A nanobody against a VRR-NUC domain protein from Gemmata

The nanobody covers a largely helical surface of this Gemmata VRR-NUC domain protein. A helix near the start of the target chain offers small side chains, tryptophans and glutamates, while later helices and a loop near the end of the chain complete the site. All structures and binding effects described here are predicted by computer, not measured in a laboratory.

Target sequence: MGARIKKTLEKEVQATCVAWLEWWGALPIRTNSGSMKIGKRFVRFNDEEGCGDVLCCLPDGGRFLSLELKKPGPDTTSSARKRKQAGHRKRVRARGGLAIVATSLDELRAGLMAAGYDIANKYELIEPVEQGSAA

Starting nanobody, numbered sequentially along its chain: EVQLVESGGGLVQPGGSLRLSCAASGFTFNDINLIGWVRRAPGKGEELVAYIINGLGHTDYADSVKGRFTISADISKNTAYLQMNSLRVEDTAVYYCAKKEGPGGRRFDHWGQGTLVTVSS

Computed backbone of the complex, before any changes:
Amino acid sequence: MGARIKKTLEKEVQATCVAWLEWWGALPIRTNSGSMKIGKRFVRFNDEEGCGDVLCCLPDGGRFLSLELKKPGPDTTSSARKRKQAGHRKRVRARGGLAIVATSLDELRAGLMAAGYDIANKYELIEPVEQGSAA
Amino acid sequence: EVQLVESGGGLVQPGGSLRLSCAASGFTFNDINLIGWVRRAPGKGEELVAYIINGLGHTDYADSVKGRFTISADISKNTAYLQMNSLRVEDTAVYYCAKKEGPGGRRFDHWGQGTLVTVSS
Repeated sequence: MGARIKKTLEKEVQATCVAWLEWWGALPIRTNSGSMKIGKRFVRFNDEEGCGDVLCCLPDGGRFLSLELKKPGPDTTSSARKRKQAGHRKRVRARGGLAIVATSLDELRAGLMAAGYDIANKYELIEPVEQGSAA
Repeated sequence: EVQLVESGGGLVQPGGSLRLSCAASGFTFNDINLIGWVRRAPGKGEELVAYIINGLGHTDYADSVKGRFTISADISKNTAYLQMNSLRVEDTAVYYCAKKEGPGGRRFDHWGQGTLVTVSS
């Protein structure tokens, strides 16, 4: 039995949360909050400091969700970065949005329940796709 | 090409058990996927009975089967399973394994051909 690399586990948590949010009926959008050097310049993909890892249009009215995903265990995030993340969450909440910090899908689901969402089954009619047309 | 092949259906008496298998090819369960089991009974619409999101193994069930059916996956065999216990006549249906394509939908985009489960005394 091999040990998982922490970075791989974070990606699995994010992908699982995104897959569940889509299935549940939300529209999740993964943020690209990093920067990349292209030649001599940094290309910023997201200028909102402290932005969550996943932004989401929630079902039942389209309420905005900012989802911040943290590794399980001790939080090694710097104090400066924590303040930026907290500031972002406050700006979202001030506009009536929802901001959730989670280390797992279970914590995300609990946060949605605490905000009044019914996370129970969204087994709406699912129409079969006869087959992928000559894919 | 993504393919899903169901097996394990058959005739069973009420109270019995069956285990359905769904062998996947053309993608790997190492990727995060939502795999579901959908059943279609004669004269009825489709019902999603269970789903699993690979990776962390999140599962959920329709109320009609909760406590009796268990969905699981074996990543090394690229196979999903539906263990059906305490079967009832109303569980009689063709059972399909289905996979949700990536972002942008609440639809299954790939389906197996189905396996028939008949629960009859």

At the start, binder L34, L48, Y51, K100, R106 and F108 gather around target W23. In CDR2, binder I53 rests on target T16, A19 and W20. In CDR3, binder K100 forms a salt bridge with target E22. Every change below is made in the binder, and each mutant is built on and compared with the running best, initially this design.

P103→R is expected to help. The CDR3 proline only grazes target E22, whereas arginine lies against it and hydrogen bonds to the backbone of target P28. Its reach and its hydrogen bond donors probably explain the gain, although binder R106 also rearranges its bonds to the target backbone. This mutant becomes the running best.

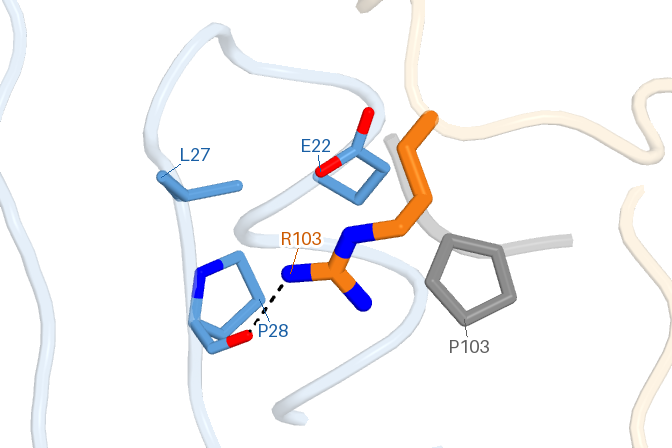
P103→R beside target E22, L27 and P28, with the old side chain gray, the new one orange and target residues blue. Here and below, any dashes link polar atoms that lie close in one sampled model; the text counts only contacts that most of the models share.

L34→V + G104→I + R106→K is expected to hurt badly. In the running best, binder L34 touches target W23, the G104 backbone bonds to target E22, and R106 bonds to the target backbone at W23, W24, N121, E124 and I126. Lysine may be unable to sustain that network, but the mutant has no reliable modelled position, and the changes cannot be separated.

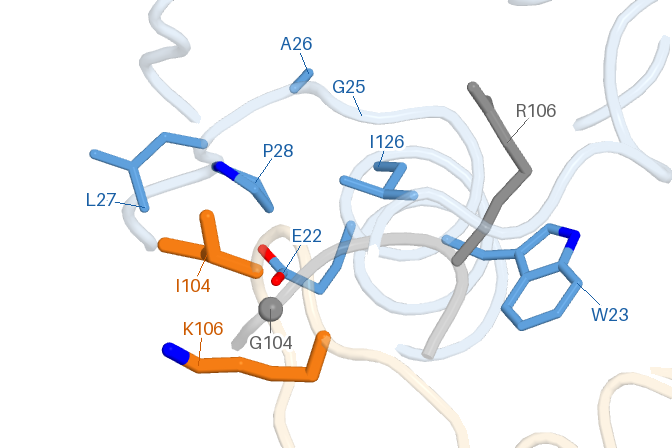
R106→K and G104→I, overlaid on the earlier pose, near target E22, W23, G25 and I126.

L56→H + R103→V + R107→M is expected to hurt greatly. It replaces a leucine lying on target E12 and V13, the arginine that reaches target P28, and another arginine at the fringe of the site. Valine's side chain cannot hydrogen bond, but without a dependable model of the complex, the cause stays open.

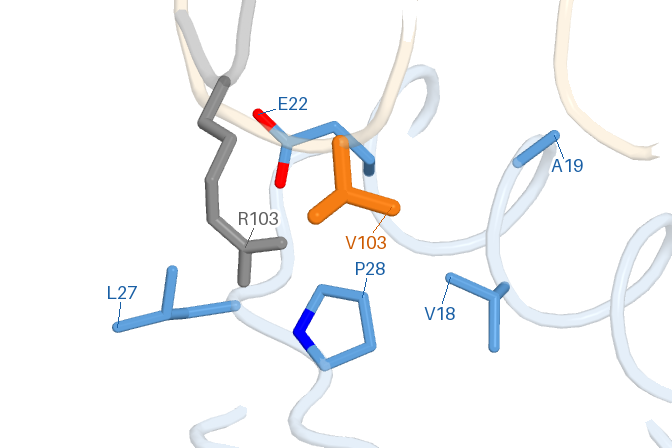
R103→V, overlaid on the earlier pose, near target E22, L27 and P28.

L34→Y + G105→E + F108→D is also expected to do great harm. Binder L34 and F108 both touch target W23, and the G105 backbone bonds to target E22. The new contacts are uncertain, though placing acids beside a tryptophan ring and a glutamate is plausibly costly.

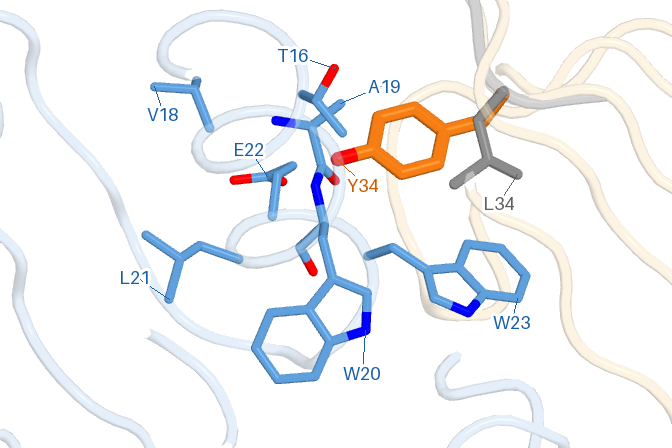
L34→Y, overlaid on the earlier pose, near target A19, W20 and W23.

R103→Y is expected to hurt. Tyrosine still leans on target E22 but lacks the bond to target P28, and binder R106 loses its backbone pairing with target W23. Bulk alone seems insufficient at this position.

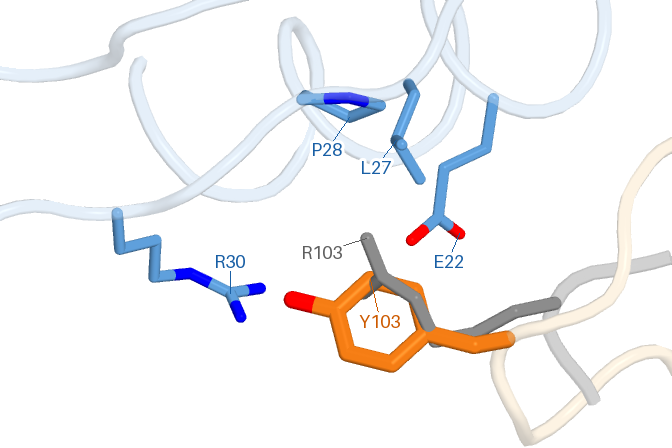
R103→Y beside target E22, L27, P28 and R30.

I53→V + G105→N + R106→S is expected to hurt severely. It shortens the side chain resting on target T16, A19 and W20, replaces a flexible glycine near target E22, and removes the arginine's long reach. No trustworthy arrangement emerges to show which matters most.

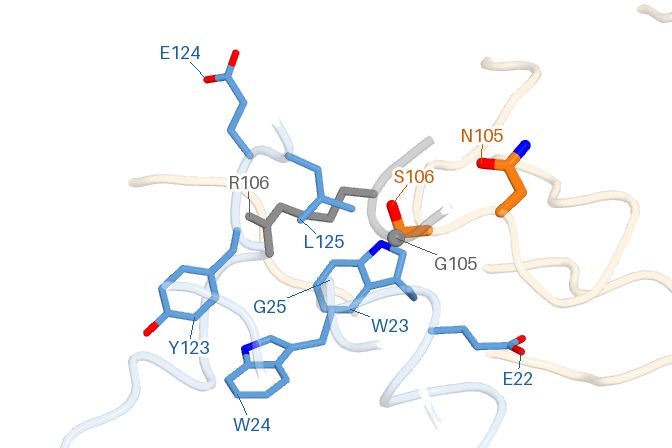
R106→S and G105→N near target E22, W23, W24 and E124.

K100→H is expected to make little difference. Histidine stays against target W23 while giving up the salt bridge to target E22, which suggests that this charge pair is dispensable. The running best keeps its lysine.

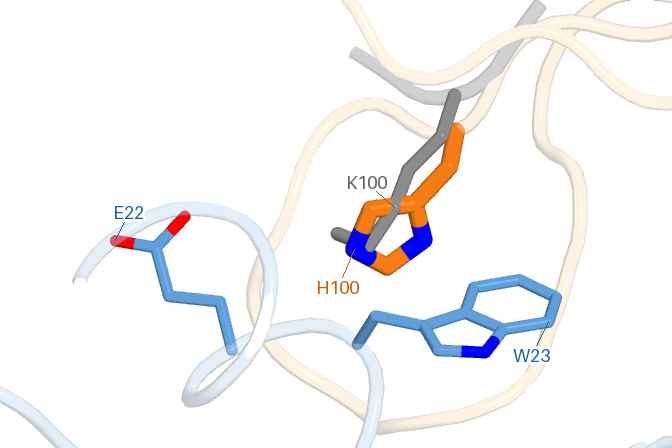
K100→H beside target E22 and W23.

With L34→R + R103→K + R106→S, binding is expected to suffer greatly. A charged residue replaces the leucine on target W23, and the arginines that bond to the target backbone are gone. Any of these could be responsible, since the mutant cannot be placed with confidence.

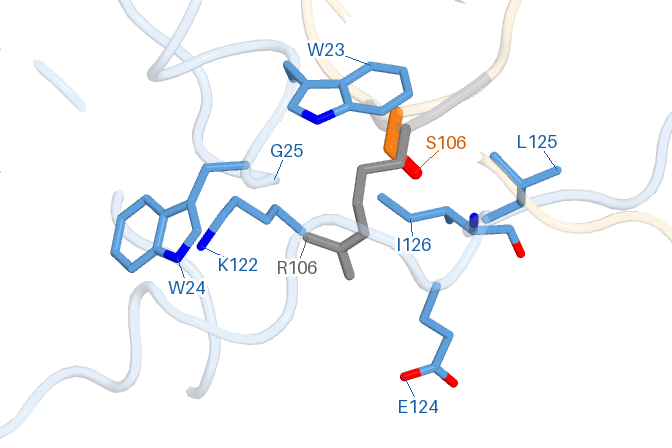
R106→S, overlaid on the earlier pose, near target W23, W24, K122 and I126.

G104→Y is expected to hurt. The ring finds target L27, but the backbone bond to target E22 disappears, as do the bonds from binder R106 to target E124 and I126. Glycine may permit a loop shape that tyrosine disturbs.

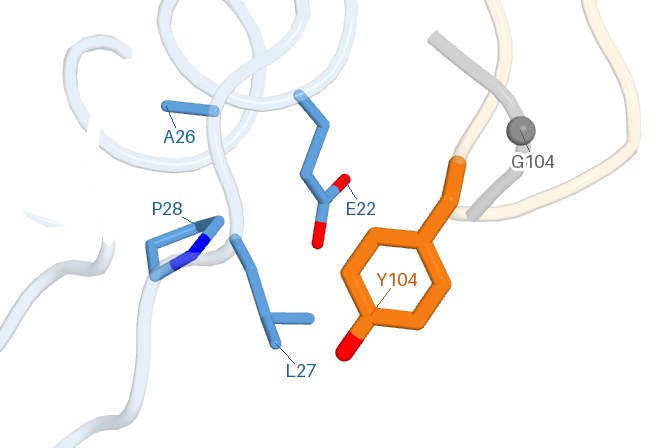
G104→Y beside target E22, A26, L27 and P28.

I53→T + G105→I + R106→S is expected to hurt a great deal. Threonine is smaller and more polar than the isoleucine on target A19 and W20, a branched side chain restricts CDR3, and serine is probably too short to replace arginine's bonds. These remain inferences, as the binder's placement is unresolved.

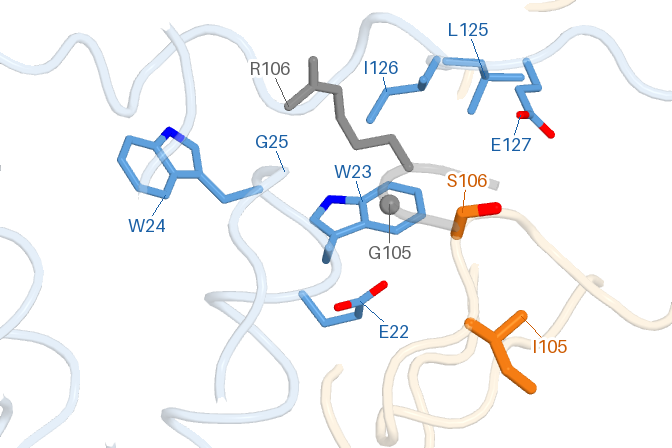
R106→S and G105→I, overlaid on the earlier pose, near target E22, W23, G25 and I126.

A large loss is also expected from I53→G + N54→H + R106→F. Glycine leaves no side chain to cover the target helix, and phenylalanine offers bulk without arginine's donors. Binder N54 only brushes target T16, making its replacement a less obvious suspect, but no reliable structure settles this.

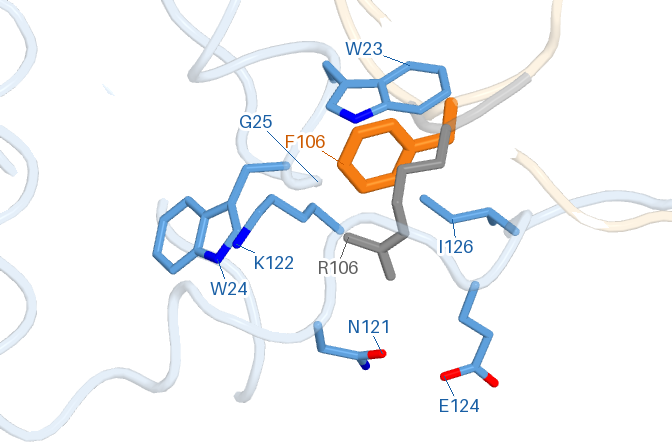
R106→F, overlaid on the earlier pose, near target W23, W24, N121 and E124.

K100→M is expected to hurt. Like histidine, methionine keeps target W23 and loses target E22, so the missing salt bridge alone cannot explain the result. Here the binder also shifts, and its R106 lets go of target E124 and I126, which may be the greater cost.

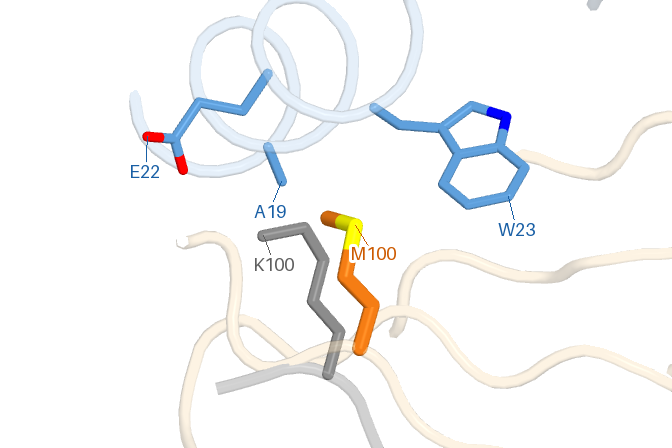
K100→M beside target A19, E22 and W23.

I32→P + N54→P + G105→P is expected to leave binding about the same. Binder P32 still touches target A15, and P54 makes no lasting contact. Binder P105 trades the backbone bond to target E22 for contact with target G25 and I126, while the K100 salt bridge is lost. Gains and losses may cancel, and the mutant is set aside.

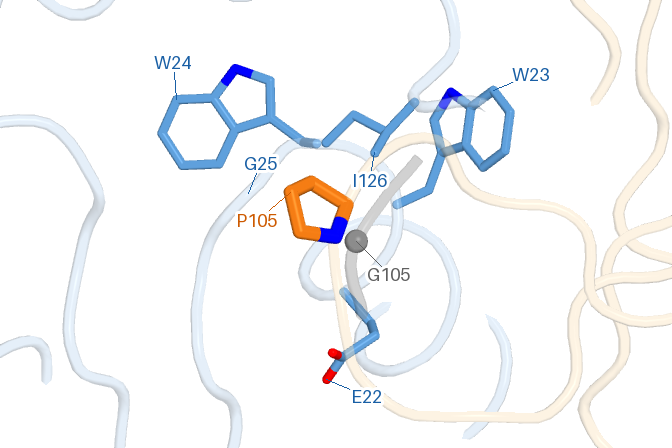
G105→P beside target E22, G25 and I126.

I53→V on its own is expected to hurt badly. Valine keeps target T16 but no longer reaches A19 or W20, and binder R106 loses its hold on target W24 and K122. Isoleucine is just one carbon larger, so filling this hydrophobic patch appears to matter greatly. This change could by itself account for the loss in the earlier mutant containing it.

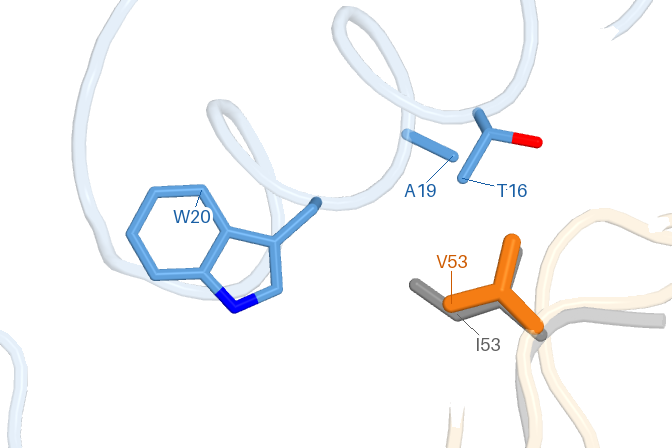
I53→V beside target T16, A19 and W20.

G105→Y is expected neither to help nor to hurt. Tyrosine spreads across target W23, G25 and I126, perhaps offsetting the lost backbone bond to target E22. There seems to be room for a ring here, but the change is not kept.

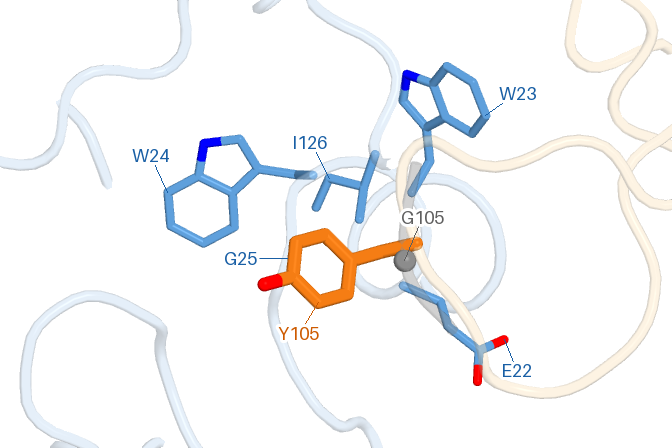
G105→Y beside target E22, W23, G25 and I126.

G55→L + K100→H + G105→P is expected to help. Leucine lies against target E12, where glycine had no stable contact. Histidine stays on target W23 and proline meets target G25, both giving up bonds to target E22. Binder R103 also loses its bond to target P28, so that bond appears unnecessary in this setting. Because the histidine and proline each appeared in neutral mutants, leucine is a plausible source of the gain, but it is never tested alone. All three changes are carried forward.

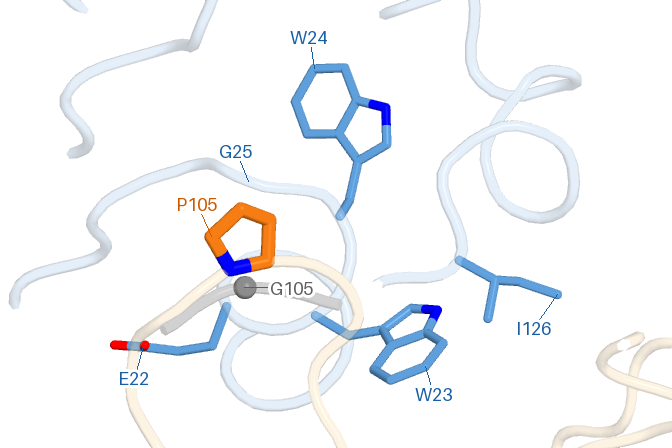
G105→P beside target E22, W23 and G25.

The best design overall is P103→R + G55→L + K100→H + G105→P. It is predicted to bind far better than the start, with moderate confidence in the modelled interface.

Final sequence: EVQLVESGGGLVQPGGSLRLSCAASGFTFNDINLIGWVRRAPGKGEELVAYIINLLGHTDYADSVKGRFTISADISKNTAYLQMNSLRVEDTAVYYCAKHEGRGPRRFDHWGQGTLVTVSS

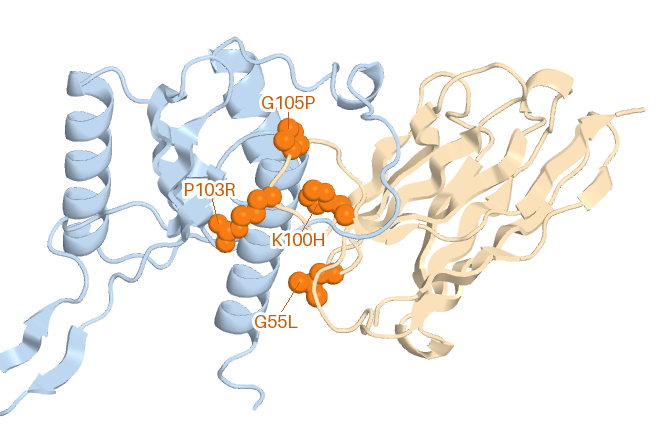
The whole final complex, with the target pale blue, the binder pale orange and side chains that differ from the start as orange spheres.

For this target, the predictions favor close hydrophobic cover of the early helix. Binder L34, L48, H100 and F108 surround target W23, L55 and L56 cover the area of target E12 and V13, and I53 fills the patch at target T16, A19 and W20. Polar contacts complete the site, with binder Y51 bonding to target W20, D60 pairing with target R109, and the Y61 backbone bonding to target Y123.

In CDR3, the predictions favor arginine at 103, glycine at 104, and histidine or lysine over methionine at 100, while 105 accepts glycine, proline or tyrosine. Binder R106, which lies on target W23, K122 and L125, looks worth keeping, although it is only ever replaced alongside other changes. The predictions argue most directly against shortening binder I53, and more tentatively against putting charges in place of the hydrophobic side chains around target W23.